# A nanobody against a Herbaspirillum tetratricopeptide repeat protein

This site posed a problem of mixed chemistry. Exposed leucine and isoleucine side chains sat among arginines, a glutamate and a serine, so a binder had to cover a nonpolar patch while satisfying the polar groups around it. The target was a tetratricopeptide repeat protein from Herbaspirillum, possibly a single domain of it, and the binder was a nanobody (VHH). All structures were computed, and every change in binding reflects a model's assessment of the variant's interface, with nothing measured.

Target sequence: MTPIHFGIRQFISSTFKTVTRVYRSRLQPKAQGINEPADIIEGKSVIDLSVTPLHGVENGEGMMENRTAEQWHNFALYLINQNDFENACQAFSCAISLAPSSHIYQNNYGQALDEIKKYEQALAAFDRSISLCPNYFHPWNNKAMTLVRMGRLSEAIRVYQKMADWDW

Starting nanobody: EVQLLESGGGLVQPGGSLRLSCAASGRTSSILTMAWFRQAPGKERELVSEINKEGGTHYADSVKGRFTISRDNSKNTLYLQMNSLKPEDTAVYYCNAVADEDDEWVEYWGQGTLVTVSS

A model of the two together, with the target as the first chain:
Amino acid sequence: MTPIHFGIRQFISSTFKTVTRVYRSRLQPKAQGINEPADIIEGKSVIDLSVTPLHGVENGEGMMENRTAEQWHNFALYLINQNDFENACQAFSCAISLAPSSHIYQNNYGQALDEIKKYEQALAAFDRSISLCPNYFHPWNNKAMTLVRMGRLSEAIRVYQKMADWDW
Amino acid sequence: EVQLLESGGGLVQPGGSLRLSCAASGRTSSILTMAWFRQAPGKERELVSEINKEGGTHYADSVKGRFTISRDNSKNTLYLQMNSLKPEDTAVYYCNAVADEDDEWVEYWGQGTLVTVSS
């Protein structure tokens, strides 16, 4: 029996492109309102930056204590746009405390944590996002990319294999 | 091509210790990372520990503090020192390697060695 050799870098790239292509086809390819396909494929910003920043004008009441989870999340996205990832993490934490079951908030929090190199916390946030919504693609890809940055290649491969086997 | 051969499995009492070895042969200079996985009956294969080329290590939470991964580059051998063994550590343990061969990452597996922790 001949051993099967597989190029993991090419496997990961091929699997990633396949998974991304299937995901897009299920969402409406031309009406998704997300960044360029390369951003999705490369695991770059999966955060929707088209949301209007609420900084300084968001509630008419002028009180941060009265912000909704969505208002905190929009403020965090504004901070991401300003490359203020440290404060974005704090704003995401506030959004999560008000809406702890949002898989979107958990994924975006994980992305912000990864940007400030808090990789273990980022992985935990991605796992919470996956647990809340296994059919939500972004935290799977982001988890795998964070593992690669940490040098945990065998574990990253397992994530991509699960993504390849998942019925999107 | 890389070949991996595990050894050192066996029957051990709870609280005991065991050392697993994985001898690597072939194109071992291209290895980027090595790991131990385990699979208990009826469960999915799970990562136990991973060591990269620079010597950085990672451990699953369930084994942290009890297991130590190490590598002897002169012998191309990966080790897993398992202390304070528990019945839930019973599994087939697999050696894993990821190599960079001609700008491709190639994954290799050993055949596994059985560890049984039982009174």
């Amino acid at each position: 029996m001949t051993p099967i050799h597989f190029g993991i870098r090419q496997f990961i790239s091929s699997t990633f492109k396949t998974v991304t292509r299937v995901y897009r086809s299920r969402l409406q390819p031309k009406a998704q309102g997300i960044n360029e396909p390369a951003d999705i494929i490369e695991g770059k910003s999966v955060i929707d930056l088209s949301v209007t920043p609420l900084h300084g004008v968001e509630n008419g009441e002028g009180m941060m204590e009265n912000r909704t989870a969505e208002q905190w999340h929009n403020f965090a996205l504004y901070l991401i746009n300003q490359n203020d990832f440290e404060n974005a993490c704090q704003a995401f934490s506030c959004a999560i405390s008000l809406a702890p079951s949002s898989h979107i908030y958990q994924n975006n929090y994980g992305q912000a944590l990864d940007e400030i190199k808090k990789y273990e916390q980022a992985l935990a946030a991605f796992d919470r996002s996956i647990s809340l919504c296994p059919n939500y693609f972004h935290p799977w890809n982001n988890k795998a990319m964070t593992l690669v940055r940490m040098g945990r290649l065998s574990e990253a491969i397992r994530v991509y294999q699960k993504m390849a086997d998942w019925d999107w | 091509e890389v070949q991996l051969l595990e050894s050192g499995g066996g029957l051990v009492q709870p609280g005991g210790s065991l050392r697993l070895s994985c001898a690597a042969s072939g194109r071992t200079s291209s290895i980027l990372t090595m790991a131990w996985f385990r699979q208990a009956p009826g469960k999915e294969r799970e990562l136990v520990s991973e060591i990269n080329k620079e010597g950085g290590t990672h451990y699953a939470d369930s084994v942290k503090g009890r297991f130590t991964i190490s590598r002897d580059n002169s012998k191309n051998t990966l080790y897993l020192q398992m202390n304070s063994l528990k019945p839930e550590d019973t599994a087939v343990y697999y050696c894993n390697a990821v190599a960079d061969e001609d700008d491709e990452w190639v994954e290799y597996w050993g055949q596994g060695t059985l560890v049984t922790v039982s009174s």

Nanobody residues are numbered sequentially along the chain. At the start, the binder's Leu32, Thr33 and Val98 gathered around target Leu153, while its Glu50 and Asn96 hydrogen-bonded to target Ser154. Its CDR3 loop also reached target residues 7 to 12. Each step was made on the best design so far, called the reference.

## CDR1 beside target Leu153

Step 1 introduced p.Leu32Met in CDR1, and the variant seemed, in the model, to bind about as strongly as the reference. Leucine had rested against target Leu153, and methionine did the same, although the pose shifted. Both side chains are nonpolar and similar in size, which probably made them interchangeable here. The edit was not kept.

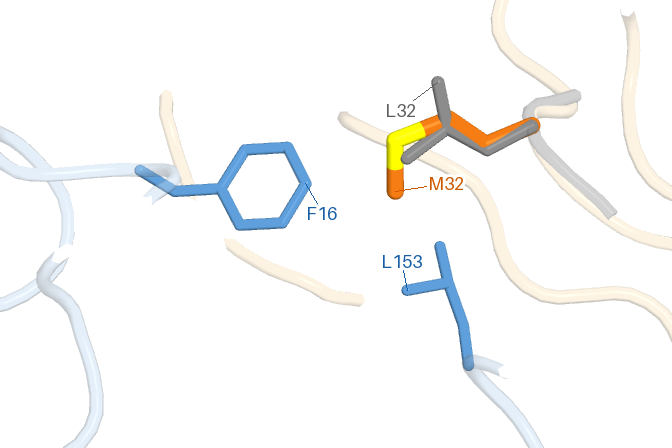
The p.Leu32Met edit near target Phe16 and Leu153, with the old binder laid onto the new pose, the old side chain gray, the new one orange and target residues blue. Each close-up shows one of several predicted models, with close polar atoms joined by dashes; the description keeps to bonds found in a majority of the models.

Step 2, p.Thr33Met, led to a large predicted loss of affinity. This CDR1 threonine had also lain against target Leu153, but with methionine the model could not place the binder reliably. There were no new contacts to interpret, though a long side chain may have been too much for a space suited to a short one. Thr33 stayed.

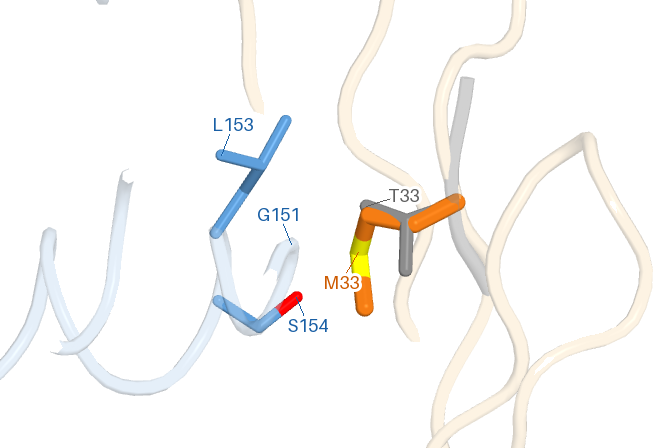
The p.Thr33Met variant laid onto the earlier pose, with target Gly151, Leu153 and Ser154.

## The CDR3 loop

In step 3, the binder bearing p.Val106Trp was predicted to engage the target about as tightly as the reference did. Valine had only grazed target Ile8, and tryptophan only grazed target Arg9. The large ring apparently found little surface to bury, and it was not adopted.

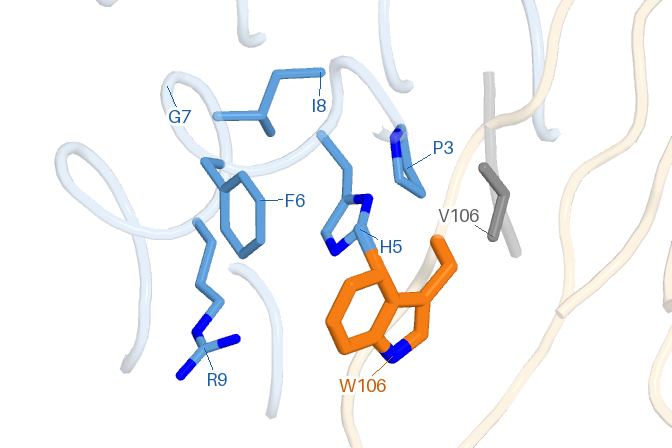
The p.Val106Trp edit near target Phe6, Gly7, Ile8 and Arg9.

With p.Val106Ile in step 4, computed binding stayed put. The faint contact with target Ile8 gave way to no persistent contact at all. Together with the tryptophan result, this suggested that binder position 106 contributed little in this pose. The starting design remained the reference.

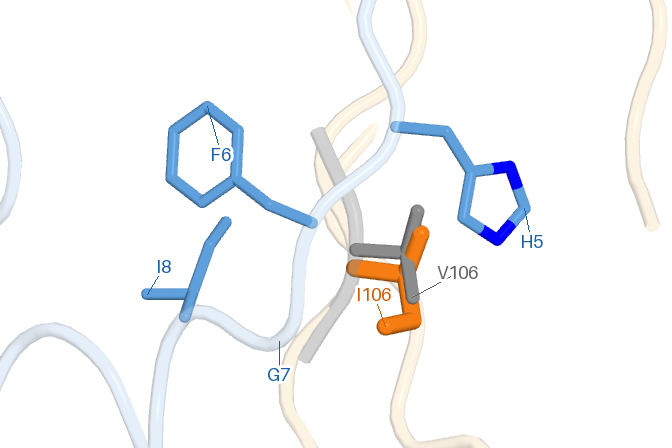
The p.Val106Ile edit near target His5, Phe6, Gly7 and Ile8.

Step 5 made p.Trp105Leu, which on this prediction would strengthen binding. Tryptophan had formed a backbone-to-backbone hydrogen bond with target Ile8 and pressed against target Ile8, Arg9, Ile12, Val148 and Leu153. With leucine the pose shifted, and the side chain settled against Leu153 and the helical residues Phe16, Val19 and Thr20 of the target.

Other contacts followed. Binder Leu32 reached target Tyr23, and salt bridges joined binder Glu54 to target Arg26 and binder Asp103 to target Arg24. The smaller aliphatic side chain probably let this target helix lie against the nanobody, so the benefit may have come from the whole rearrangement. The variant became the reference.

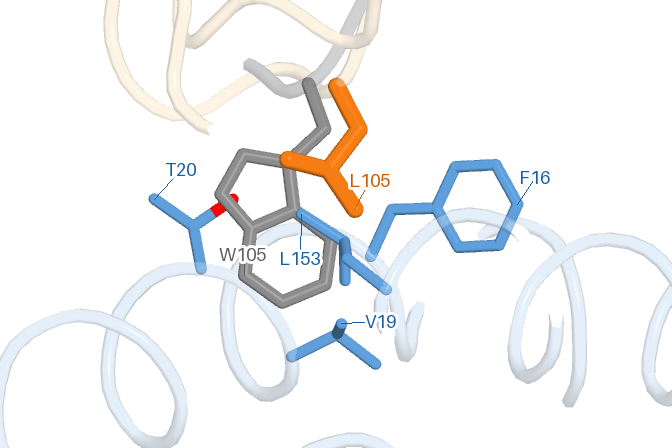
The p.Trp105Leu edit with target Phe16, Val19, Thr20 and Leu153, the old binder laid onto the new pose.

## Around the target helix bearing Thr20 and Tyr23

For step 6, p.Lys53Ala in CDR2, the predicted outlook was neutral. Lysine and alanine each just brushed target Tyr23, so the long charged side chain seemed to add little. The salt bridge from binder Asp103 to target Arg24 also disappeared at no evident cost. The reference was unchanged.

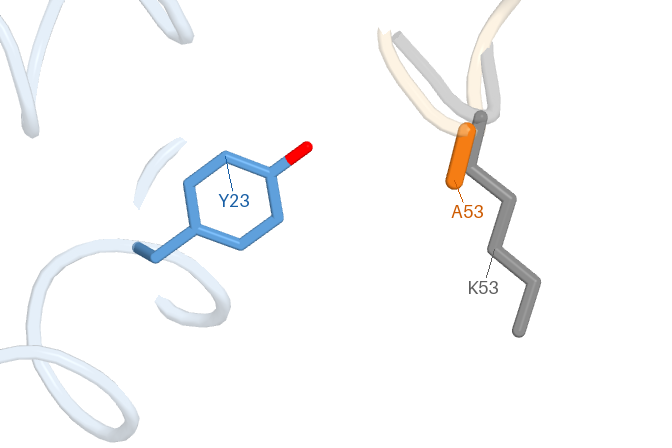
The p.Lys53Ala edit beside target Tyr23.

Step 7 tried p.Leu105Ile, and the modelled variant appeared to bind about as well as the reference. Isoleucine held on to target Phe16 and Thr20 but gave up leucine's contacts with target Val19 and Leu153. A nonpolar side chain of this size was apparently enough, whichever way it branched. Leucine was retained.

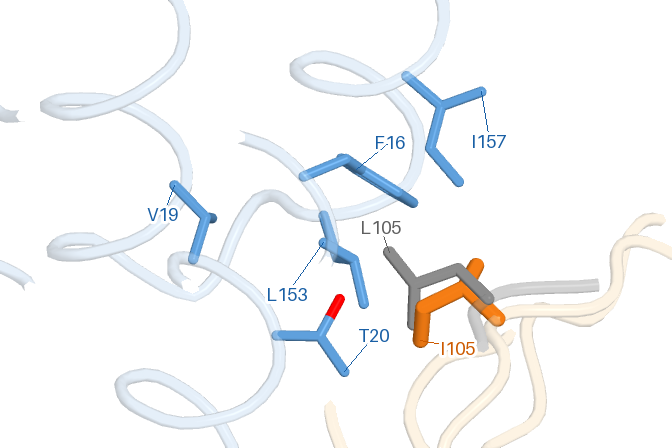
The p.Leu105Ile edit with target Phe16, Val19, Thr20, Leu153 and Ile157.

Step 8, p.Leu32Trp, yielded parity in predicted affinity. Leucine had touched target Tyr23 and Leu153 and made a backbone hydrogen bond to Tyr23. Tryptophan lost that bond but kept both contacts and spread onto target Thr20, Arg24 and Leu27. The added surface may merely have offset the lost bond, and covering more of the target brought no advantage. The edit was left behind.

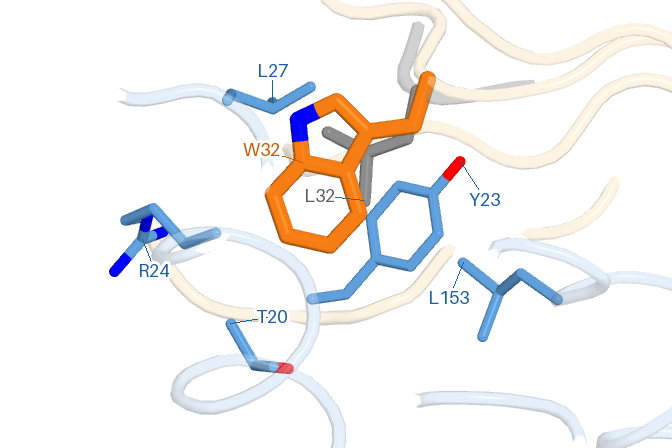
The p.Leu32Trp edit with target Thr20, Tyr23, Arg24, Leu27 and Leu153.

The binder carrying p.Asn52Thr, in step 9, was expected to hold the target about as tightly as the reference. This CDR2 asparagine had made only glancing contact with target Tyr23, Arg26 and Gly151, whereas threonine sat against Gly151. Either small polar residue seemed to fit beside that target loop, and Asn52 stayed.

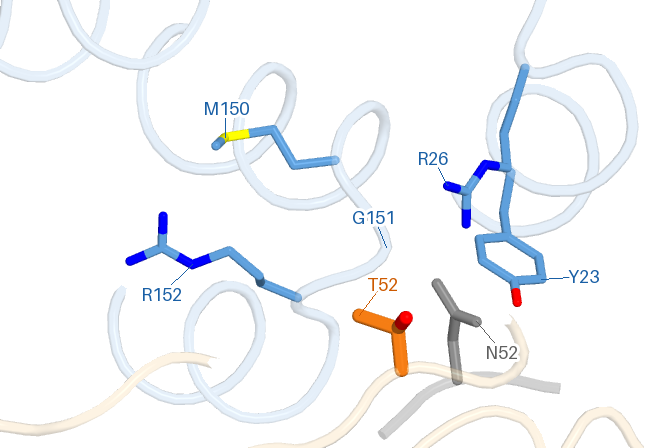
The p.Asn52Thr edit near target Tyr23, Arg26, Met150, Gly151 and Arg152.

With p.Asp103Asn in step 10, predicted binding went up. The CDR3 aspartate had formed a salt bridge with target Arg24, while the neutral asparagine only skimmed target Thr20 and Arg24. The bridge between binder Glu54 and target Arg26 went too. In exchange, binder Leu105 gained a backbone hydrogen bond to target Thr20 and contact with target Tyr23, and binder Glu107 met target Phe16.

Removing the charge may have let CDR3 seat better along the helix. Exposed salt bridges often yield little, because both partners must give up favorable interactions with water. This variant became the reference.

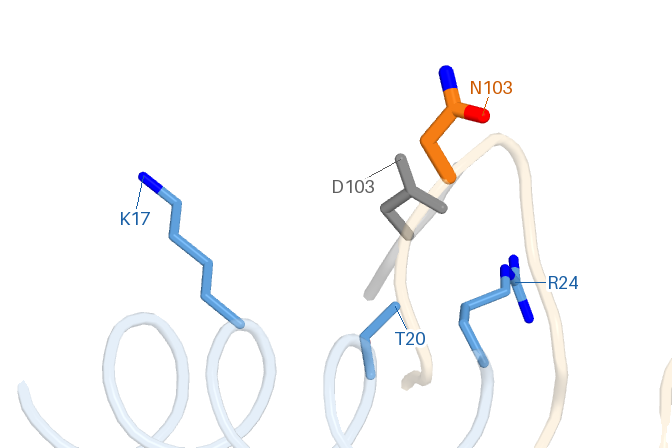
The p.Asp103Asn edit near target Lys17, Thr20 and Arg24.

## CDR2 and CDR3 around target residues 150 to 158

Step 11 combined p.His58Asn with p.Leu105Ala, a pair that on this prediction would make binding much weaker. In CDR2, asparagine still lay against target Arg152 but exchanged histidine's hydrogen bond to it for one to target Glu155. In CDR3, alanine lost leucine's contacts with target Val19, Thr20 and Tyr23, making only a backbone-to-backbone hydrogen bond with target Phe16.

Binder Glu107 came away from target Phe16, and binder Trp109 from target Arg158. New contacts from binder Lys53 and Glu54, including the restored bridge to target Arg26, did not compensate. Lost nonpolar bulk at position 105 was a plausible cause, but the two edits were not separated. Neither was kept.

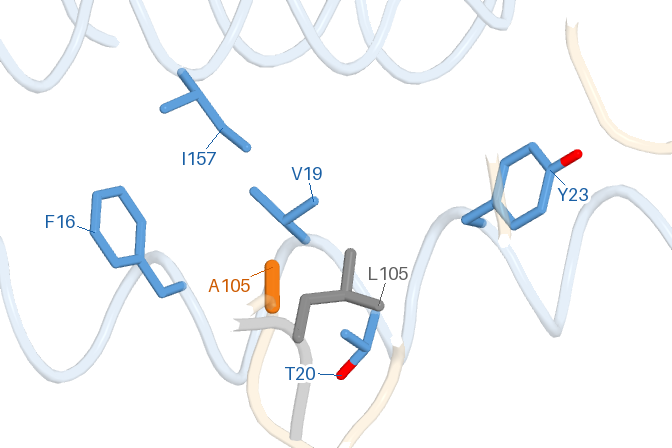
The p.Leu105Ala edit with target Phe16, Val19, Thr20, Tyr23 and Ile157.

For step 12, p.Val98Gly, the predicted outlook was strongly negative. This CDR3 valine had nestled against target Leu153, Ser154 and Ile157, and with glycine no dependable complex emerged. Removing the side chain probably left a cavity over the nonpolar patch, and glycine may also have loosened the base of the loop. Val98 was retained.

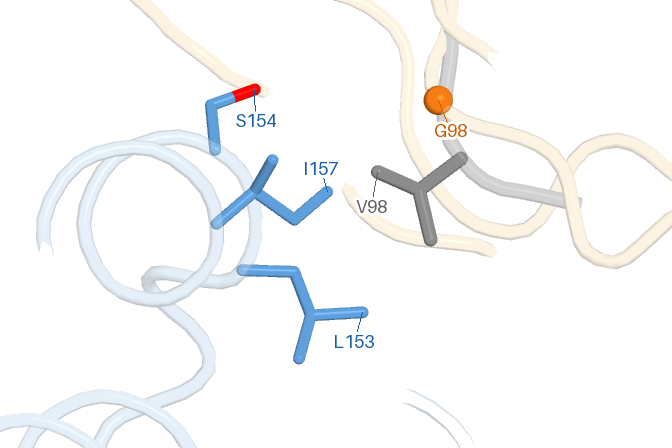
The p.Val98Gly edit with target Leu153, Ser154 and Ile157.

Step 13 paired p.His58Lys with p.Glu107Ala, and the variant appeared in the model to bind far less strongly than the reference. Histidine had hydrogen-bonded to target Arg152 and lain against it. Glutamate had bridged to target Arg158 while touching target Phe16 and Ile157. The variant's placement was too uncertain to yield contacts. Lysine may have put a positive charge beside an arginine, and alanine could not replace glutamate's charge or reach, so either or both could have been responsible. The reference stood.

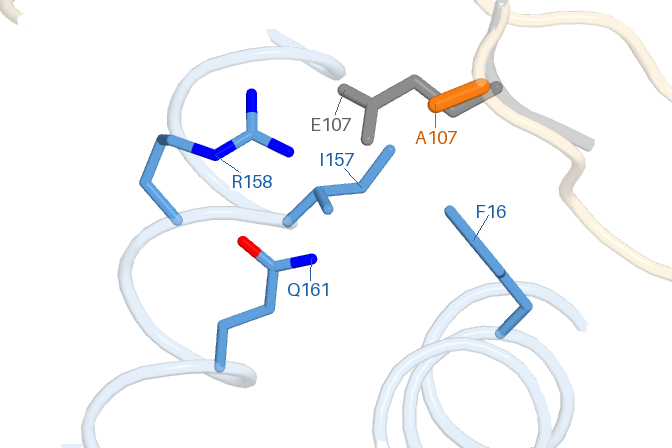
The p.Glu107Ala edit with target Phe16, Ile157, Arg158 and Gln161, the variant laid onto the earlier pose.

Step 14 joined p.Glu50Asp and p.Gly56Ser, both in CDR2, and gave a predicted gain in affinity. Glutamate had hydrogen-bonded to target Ser154 and to the backbone of target Leu153 and Ser154. The shorter aspartate lost those bonds, while staying against target Arg152 and near the like charge of target Glu155. Neither glycine nor serine at position 56 held a lasting target contact.

Nearby, binder Thr33 gained a hydrogen bond to the backbone of target Gly151. Binder Asn52 gained one to the backbone of target Met150 and settled against Gly151, although binder Trp109 left target Arg158. The shorter acid may have let the target loop approach, or serine may have steadied CDR2. Neither edit could be credited alone, and both entered the reference.

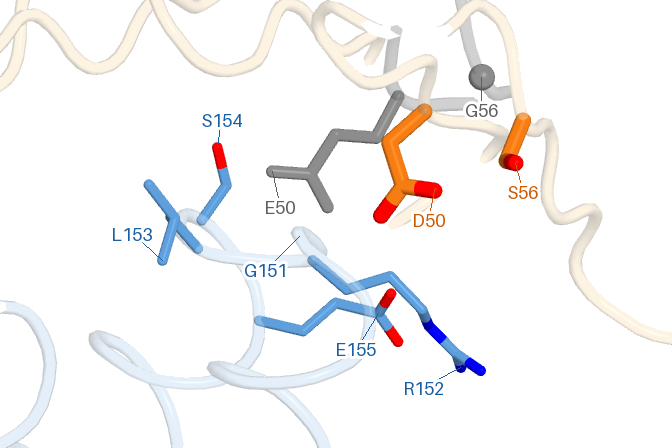
The p.Glu50Asp and p.Gly56Ser edits with target Gly151, Arg152, Leu153, Ser154 and Glu155.

In step 15, the binder bearing p.Asn52His and p.Asp100Tyr was predicted to engage the target much less tightly than the reference did. Asn52 had bonded to the backbone of target Met150 and touched target Gly151, while Asp100 in CDR3 had formed a salt bridge with target Arg24. The model found no trustworthy arrangement for the variant. Histidine may have crowded the target loop, and tyrosine replaced a charge with bulk, but their effects could not be told apart. Both were discarded.

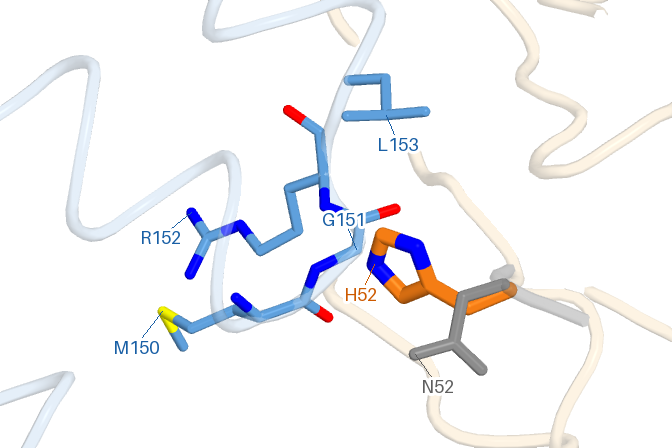
The p.Asn52His edit with target Met150, Gly151, Arg152 and Leu153, the variant laid onto the earlier pose.

## The assembled interface

The best design came from step 14 and carried p.Glu50Asp, p.Gly56Ser, p.Asp103Asn and p.Trp105Leu. Its predicted binding was far better than that of the starting nanobody, and its interface was modelled with confidence.

Final nanobody: EVQLLESGGGLVQPGGSLRLSCAASGRTSSILTMAWFRQAPGKERELVSDINKEGSTHYADSVKGRFTISRDNSKNTLYLQMNSLKPEDTAVYYCNAVADEDNELVEYWGQGTLVTVSS

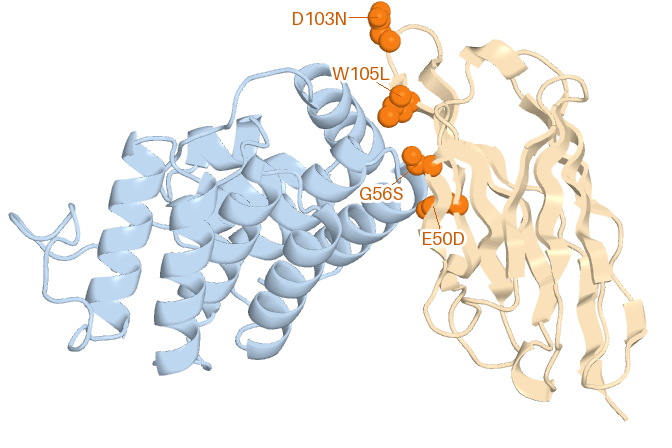
The whole final complex, with the target pale blue, the binder pale orange and the side chains that differ from the start as orange spheres.

## What this target wants from a binder

The predictions favored compact nonpolar contact in two places. Binder Val98 and the short Thr33 covered target Leu153, with Val98 extending to target Ile157. Binder position 105 suited leucine or isoleucine against the target helix running through Phe16, Val19, Thr20 and Tyr23. Position 32 accepted varied hydrophobic side chains, and the edits at 53 and 106 made little difference.

Around that core, the favored design placed small polar groups against the target's loop and the adjoining helix: binder Thr33 and Asn52 at the backbone of Gly151 and Met150, and binder Asn96 at Ser154. Binder Asp50, favored together with Ser56, lay against target Arg152, as did binder His58. Framework residues Phe37 and Leu47 covered target Ser154, Arg158 and Glu155. Binder Glu107 and Asp100 supplied acids for target Arg158 and Arg24. These acids and His58 appeared worth preserving, although they were only changed in paired edits.

The predictions argued against methionine at binder position 33, glycine at 98 and tryptophan at 105, and less certainly against alanine at 105 or a ring at 52. They also preferred neutral asparagine to aspartate at 103, suggesting that a good fit along the target helix mattered more than an extra salt bridge at the rim.